Mutations in a minibinder directed at Streptomyces immunity protein 53

The target was immunity protein 53 of a polymorphic toxin system from Streptomyces, or possibly one domain of it.

Target sequence: MPEYTISTESGSDWPDIPPGDLSSYLLPKSLQCEIVDDRDALVFRVGKTTVSVSWELAGTWYVDVEGSESSESADLIAAEIAQQLGDTTGEQAVHYKVTD

Starting binder sequence: SITINFKGVTIILEFDEKKQELIITVTVGGVTRVYTYKKVGGKVRINKKEFRNQLKNFLSSLSDKDFKELLLIADKQMRRLARQHKFKILEVN

Computed backbone of the complex, before any changes:
Amino acid sequence: MPEYTISTESGSDWPDIPPGDLSSYLLPKSLQCEIVDDRDALVFRVGKTTVSVSWELAGTWYVDVEGSESSESADLIAAEIAQQLGDTTGEQAVHYKVTD
Amino acid sequence: SITINFKGVTIILEFDEKKQELIITVTVGGVTRVYTYKKVGGKVRINKKEFRNQLKNFLSSLSDKDFKELLLIADKQMRRLARQHKFKILEVN
């Protein structure tokens, strides 16, 4: 299950997103997404792939991608979320794949 | 349980399977604070912004840079604990 963090390029914290606004800031417009939950975290589907996006203590966004067909398709989804967040906040976004 | 030791701060992350609770124990300078969160329906809900603010005040001896680094470590270890005990951590305001 691929996992990612999305940070500002500067390393600063992302600004707060009010509850109920998660999809406006994080849902990629370039993909055909079905919203599953946008209250506590943003959860959406792209085909059979389930994507969860949640805020973390360090002020980054965390993305997990379940059931993707490939690592490349998961990478694309993470990149599209980062692009959307950057576009909606005006902050430059950088995403990183999580390795344990 | 997972133990984080960082510049005089100890954070112990544990999940109590009997109580279905995430327990976060933070110790600095011989003073300990304990934070407990229930797992319901495979999810643990935390007001992470409030928790971070409380930690910043409690760990005020850390520089802003060190505090941020500690939070990055804690986020990583919380993901590991969540995978081990099959729950997801959600932000609650």
């Amino acid at each position: 299950m691929p996992e990612y963090t999305i940070s500002t390029e500067s390393g600063s914290d992302w600004p707060d997103i009010p509850p109920g606004d998660l999809s406006s800031y994080l849902l990629p417009k370039s993909l055909q997404c079905e919203i599953v939950d946008d209250r506590d975290a943003l959860v959406f589907r792209v085909g059979k792939t389930t994507v969860s996006v949640s805020w973390e203590l360090a002020g980054t966004w965390y993305v997990d991608v379940e059931g993707s067909e490939s690592s490349e398709s998961a990478d694309l989804i993470a990149a599209e979320i980062a692009q959307q967040l950057g576009d909606t906040t005006g902050e430059q976004a950088v995403h990183y794949k999580v390795t344990d | 349980s997972i133990t984080i030791n960082f510049k005089g701060v100890t954070i112990i992350l544990e999940f109590d399977e009997k109580k279905q609770e995430l327990i976060i124990t933070v110790t600095v300078g011989g003073v300990t604070r304990v934070y407990t969160y229930k797992k319901v329906g495979g999810k643990v809900r935390i007001n992470k912004k409030e928790f971070r603010n409380q930690l910043k005040n409690f760990l005020s001896s850390l520089s802003d840079k060190d505090f941020k680094e500690l939070l990055l470590i804690a986020d990583k270890q919380m993901r590991r604990l969540a995978r081990q005990h099959k729950f997801k951590i959600l932000e609650v305001n």

All structures and outcomes described here are computed predictions, and none was tested experimentally.

Variant 1. Our model estimated that Asp75Lys, in helix 2 of the binder, greatly diminished binding. Despite lying near the like charge of target Glu56, Asp75 had rested against Glu56 and Leu57 and hydrogen-bonded to the target backbone at Leu57 and Ala58. With lysine, the binder could not be placed reliably, perhaps because this side chain cannot accept hydrogen bonds. The starting design remained the parent.

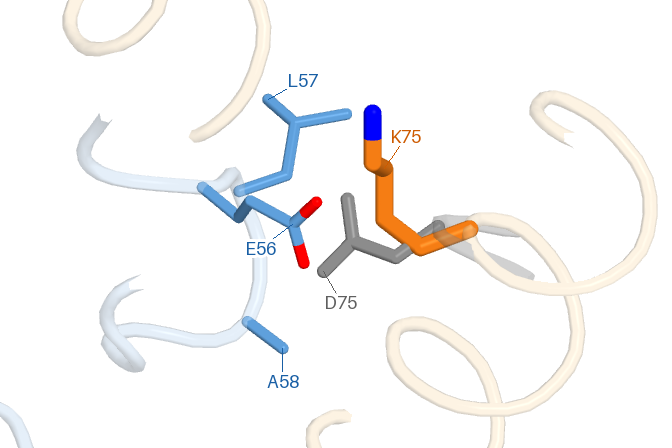
Asp75Lys, with the old side chain in gray, the new one in orange, and target Glu56, Leu57 and Ala58 in blue. Each close-up shows one of several predicted models, with close polar atoms joined by dashes; the text goes by what most predictions agree on, which may be fewer bonds.

Variant 2. Once Lys68Leu was made in helix 2, the binder was predicted to grip the target more loosely than the parent did. Leucine preserved contact with target Ala58 but gave up a salt bridge to Asp13 and a hydrogen bond to the Gly11 backbone. New contacts elsewhere apparently did not make up for these polar interactions, and the mutation was dropped.

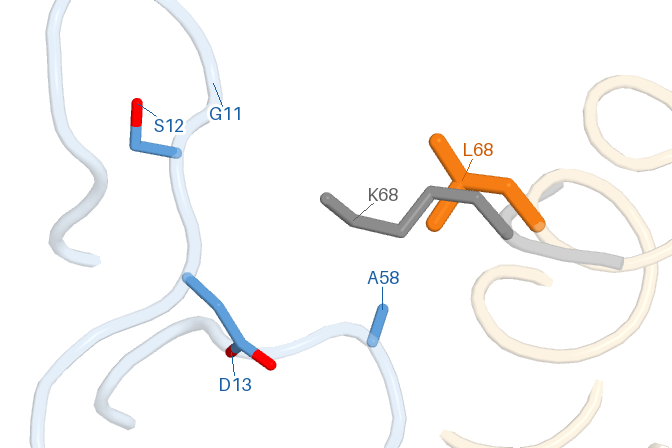
Lys68Leu beside target Gly11, Ser12, Asp13 and Ala58.

Variant 3. For the Arg45Asn and Phe51Met variant, predicted affinity declined. In strand 5, the short, neutral Asn45 only grazed target Asp40, with which arginine had formed a salt bridge. In helix 1, Met51 lay against target Leu57 as phenylalanine had. The lost charge pair was a plausible cause, but the mutations were not tested separately, and neither was kept.

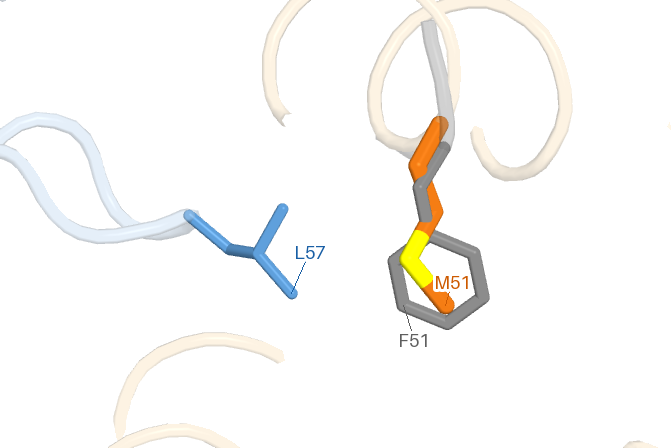
Phe51Met beside target Leu57.

Variant 4. Our model estimated that Lys68Ser with Arg79His, both in helix 2, sharply diminished binding. Ser68 kept none of the lysine's contacts with target Gly11, Asp13 and Ala58. His79 still touched target Tyr62, but offered Glu56 a hydrogen bond in place of a salt bridge. Removing positive charges from opposite an acidic surface probably explained the loss. The parent was retained.

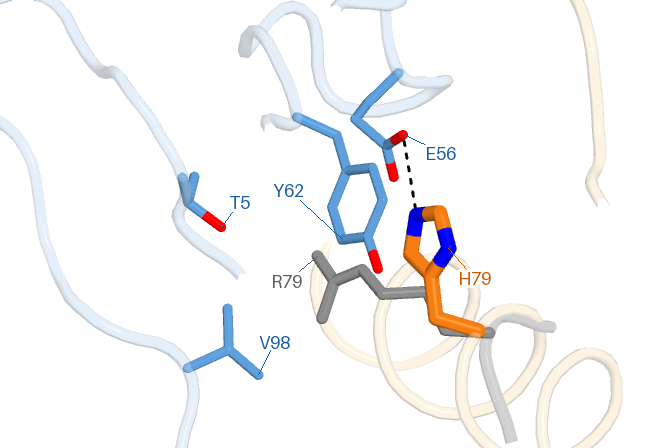
Arg79His with target Thr5, Glu56, Tyr62 and Val98.

Variant 5. With Ala74Tyr in helix 2, the binder was expected to grip about as tightly as the parent. Alanine had made no persistent contact with the target, whereas the larger tyrosine reached Leu57. Further packing on this already well-covered target residue seemed to add little, and the mutation was not carried forward.

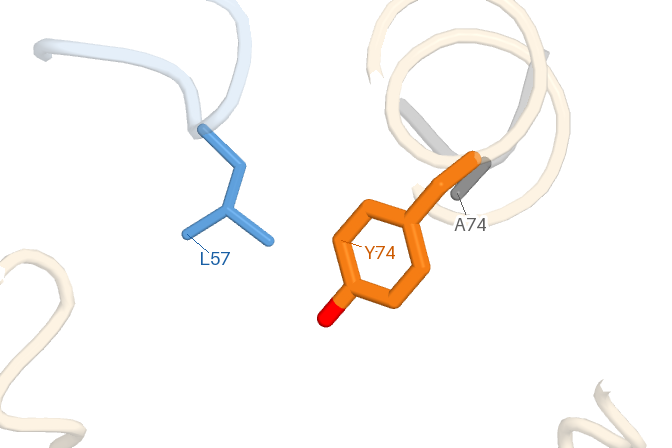
Ala74Tyr beside target Leu57.

Variant 6. For the Arg79Pro variant, computed affinity declined steeply. Arginine had paired with target Glu56 and leaned on Tyr62, and with proline no dependable bound arrangement emerged. Proline lacks both the charge and a backbone amide hydrogen, so it may also have distorted helix 2. Arg79 was retained.

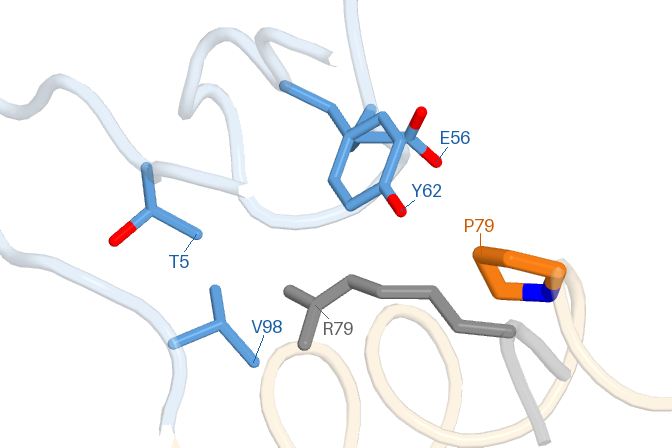
Arg79Pro with target Thr5, Glu56, Tyr62 and Val98.

Variant 7. Our model estimated that Arg83Met, in helix 2, diminished binding. Arginine had formed salt bridges with Glu3 and Asp100, at opposite ends of the target chain, while methionine only brushed Met1 and Glu3. A long side chain without a charge appeared insufficient here, and the parent stood.

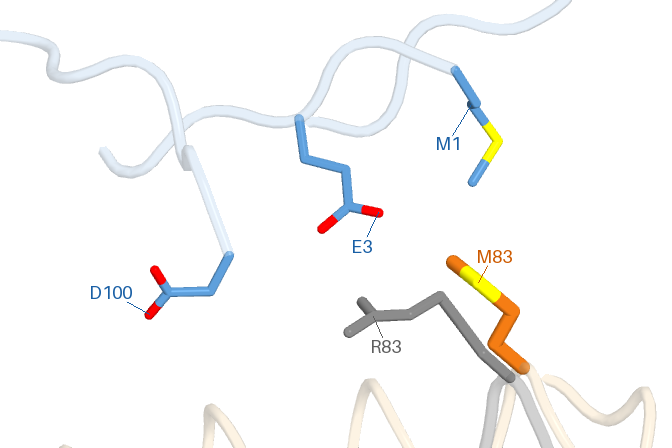
Arg83Met near target Met1, Glu3 and Asp100.

Variant 8. Once Asp75Phe was made, the binder was predicted to hold the target far more loosely than the parent did. The modelled complex was too uncertain for new contacts to be assigned. A bulky ring cannot reproduce the aspartate's hydrogen bonds to the backbone of target Leu57 and Ala58, which suggested a cause shared with Asp75Lys. The mutation was discarded.

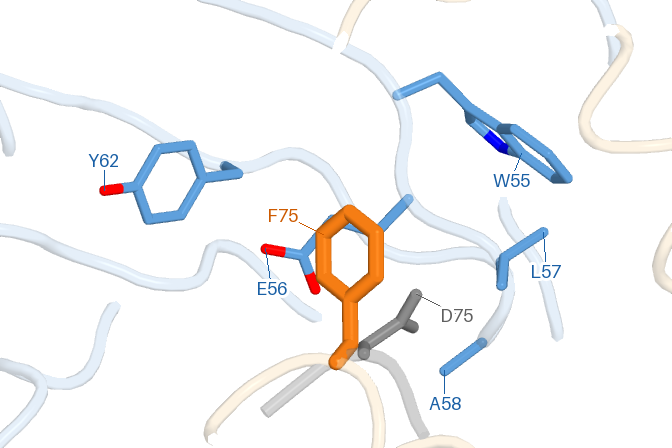
Asp75Phe with target Trp55, Glu56, Leu57, Ala58 and Tyr62.

Variant 9. For the Leu71Gln variant, in helix 2, predicted affinity declined. Glutamine touched target Leu57 and Ala58 as leucine had, although binder Lys48 lost its contact with Leu57. A polar amide is costly to bury against nonpolar side chains and was probably the poorer match. Leu71 stayed.

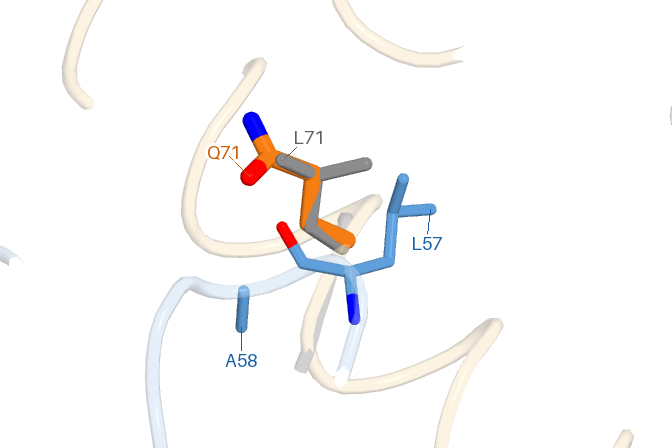
Leu71Gln beside target Leu57 and Ala58.

Variant 10. Our model estimated that Asp75Ile with Lys76Met, both in helix 2, greatly diminished binding. Ile75 sat against target Glu56, Leu57 and Ala58 without the backbone hydrogen bonds, and Met76 lost the lysine's marginal contact with target Asp100. The result agreed with the earlier replacements of Asp75, though a contribution from Lys76Met could not be excluded. Neither was kept.

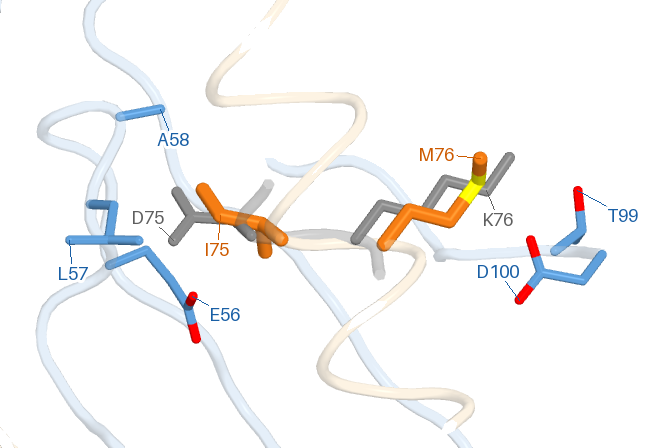
Asp75Ile and Lys76Met with target Glu56, Leu57, Ala58, Thr99 and Asp100.

Variant 11. Once Arg52Ala and Arg83Phe were made, the modelled grip was much looser than the parent's. From helix 1, Arg52 had formed a salt bridge with target Asp13 and had both packed against Leu57 and hydrogen-bonded to its backbone; alanine scarcely reached Leu57. Phe83 made no lasting contact in place of the bridges to target Glu3 and Asp100. Both losses may have mattered, and the parent was retained.

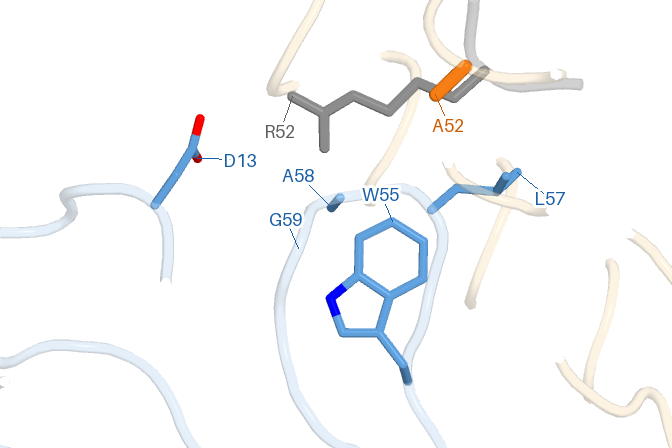
Arg52Ala with target Asp13, Trp55, Leu57, Ala58 and Gly59.

Variant 12. For the variant carrying Lys68Ser alone, predicted affinity declined. Serine again left target Gly11, Asp13 and Ala58 out of reach, supporting a need for a long, positive side chain. The decline was smaller than in variant 4, which implied that Arg79His had added to the loss there. Lys68 was kept.

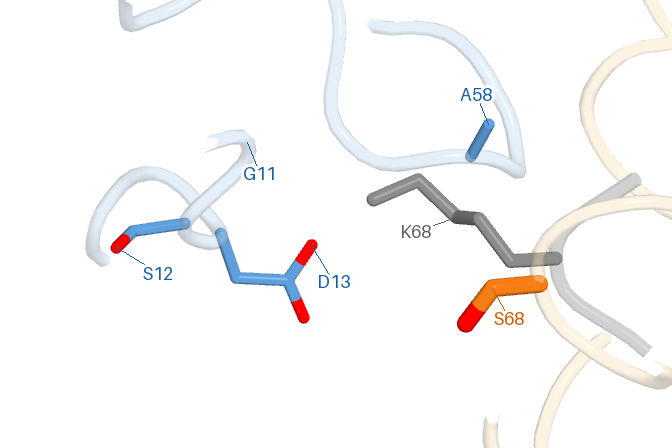
Lys68Ser beside target Gly11, Ser12, Asp13 and Ala58.

Variant 13. Our model estimated that Leu90Arg, in strand 6, boosted binding. Leucine had touched target Asp40, and arginine extended this contact to Ala41. Although Arg90 formed no salt bridge itself, binder Lys43 gained one with Asp40, and binder Arg45 and Glu91 settled against the same residue. Binder Asn93 lost contact with target Pro19. A longer, positive side chain probably suited this acidic loop better, and the variant became the parent.

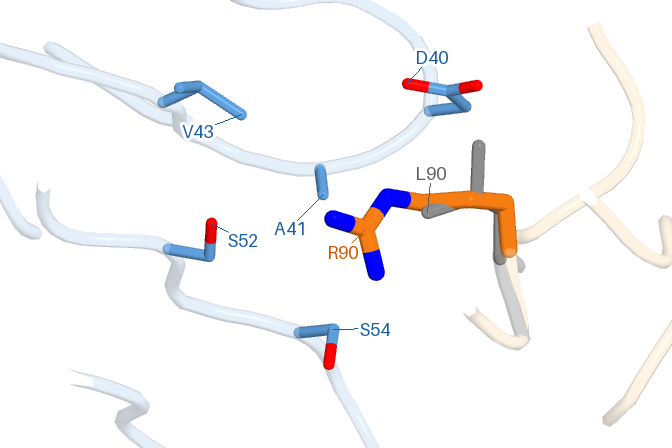
Leu90Arg with target Asp40, Ala41, Val43, Ser52 and Ser54.

Variant 14. Once Arg90Gln was made, the binder was expected to grip more loosely than its new parent. Glutamine made only glancing contact with target Asp40, which also lost its salt bridge to binder Lys43 and its packing with binder Arg45. This partial reversal suggested that arginine's charge or reach mattered more than polarity alone. Arg90 was retained.

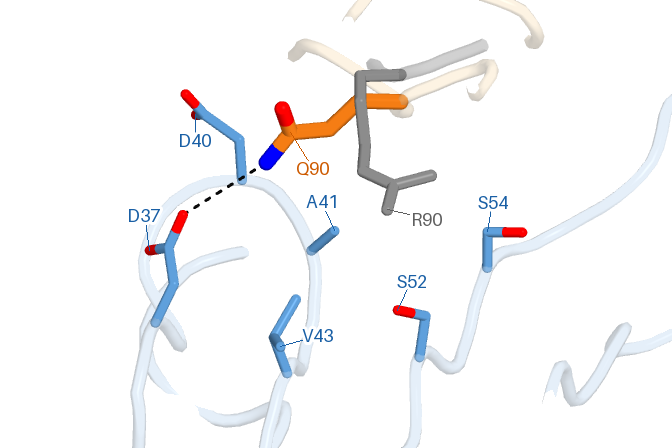
Arg90Gln with target Asp37, Asp40, Ala41, Val43, Ser52 and Ser54.

Variant 15. For the Glu91Tyr variant, in strand 6, predicted affinity improved. Glutamate had lain against the similarly charged target Asp40, whereas tyrosine lay against Trp55, Glu56 and Leu57. Binder Arg52 gained a hydrogen bond to the target Ala58 backbone and binder Val92 met Asp40, while binder Lys43 and Lys48 lost some contacts. Relief of charge repulsion and new aromatic packing may both have helped. This variant became the parent.

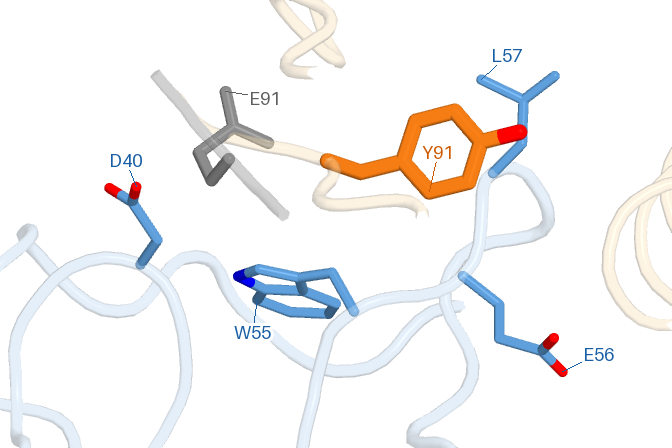
Glu91Tyr with target Asp40, Trp55, Glu56 and Leu57.

Variant 16. Our model estimated that Lys49Phe with Arg83Lys boosted binding. In helix 1, Phe49 rested on target Asp16 where lysine had formed a salt bridge, and in helix 2, Lys83 kept the bridge to target Glu3 but not that to Asp100. These local changes did not explain the gain, although binder Asn93 acquired a hydrogen bond to target Asp16 and regained contact with Pro19. Neither mutation could be credited alone, and both passed into the parent.

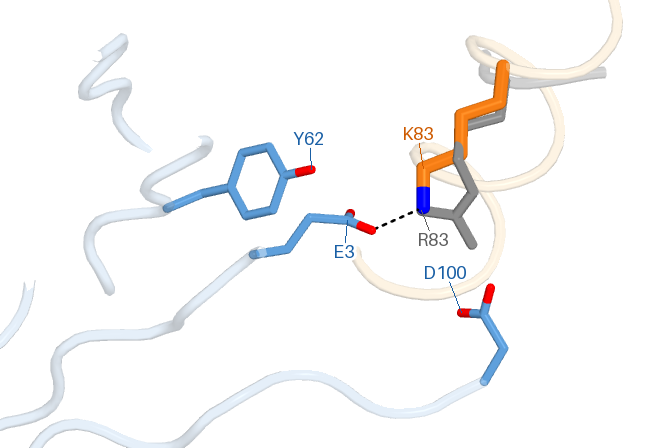
Arg83Lys near target Glu3, Tyr62 and Asp100.

Variant 17. Once Phe49Tyr and Tyr91Gln were made, the binder was predicted to grip more loosely than the parent. Tyr49 stayed against target Asp16 and added a hydrogen bond to it, and Gln91 still touched target Trp55, Glu56 and Leu57, so the contacts gave no clear reason. Glutamine may have packed less well than a ring, but an effect of Tyr49 remained possible. Neither mutation was kept.

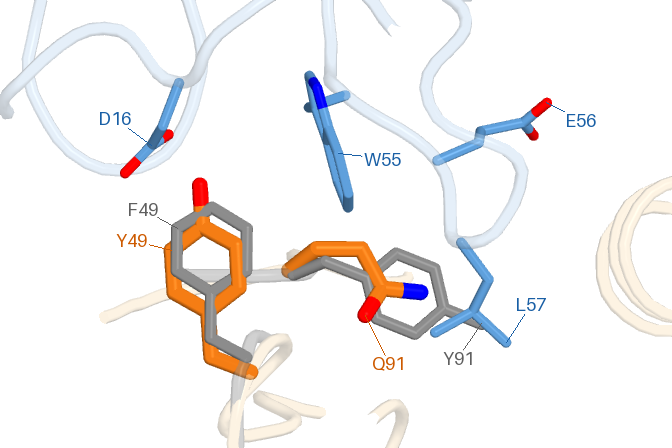
Tyr91Gln and Phe49Tyr with target Asp16, Trp55, Glu56 and Leu57.

The best design overall was variant 16, which carried Lys49Phe, Arg83Lys, Leu90Arg and Glu91Tyr. Its interface was modelled with confidence, and its predicted binding was far better than that of the starting design.

Final binder sequence: SITINFKGVTIILEFDEKKQELIITVTVGGVTRVYTYKKVGGKVRINKFEFRNQLKNFLSSLSDKDFKELLLIADKQMRRLAKQHKFKIRYVN

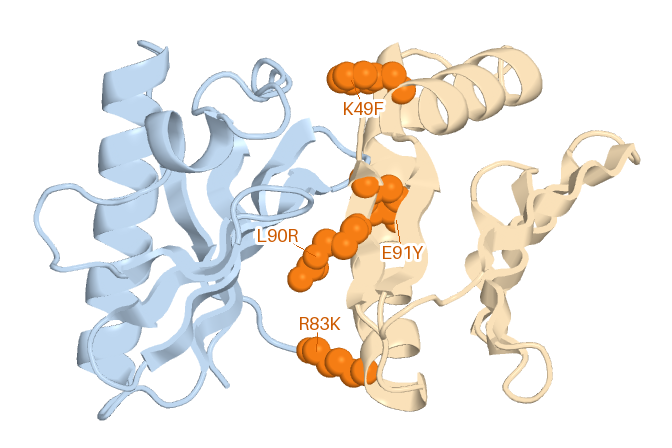
The final complex, with the target in pale blue, the binder in pale orange and the side chains that differ from the start as orange spheres.

Taken together, the predictions favored a binder that enclosed the target segment from Trp55 to Ala58. Binder Phe51, Leu71 and Leu72 supplied nonpolar packing around target Leu57 and Ala58, and tyrosine was preferred to glutamate at binder position 91. Within this patch, position 75 called for a small hydrogen-bond acceptor facing the target backbone. Every variant lacking Asp75 fared far worse, even though the aspartate lay close to target Glu56.

Around that core, the predictions favored long, positive side chains opposite the target's acidic residues: binder Arg52 and Lys68 at Asp13, Arg79 at Glu56, Arg45 and Arg90 at Asp40, and arginine or lysine in position 83 at Glu3. Binder position 49 was an exception, since phenylalanine was accepted there alongside Arg83Lys, and the evidence for Arg45, Phe51 and Arg52 came only from contacts and paired mutations. The changes to avoid, by these predictions, were replacing Asp75, neutralizing the other positive residues named here, making position 71 polar and placing proline at position 79 in helix 2.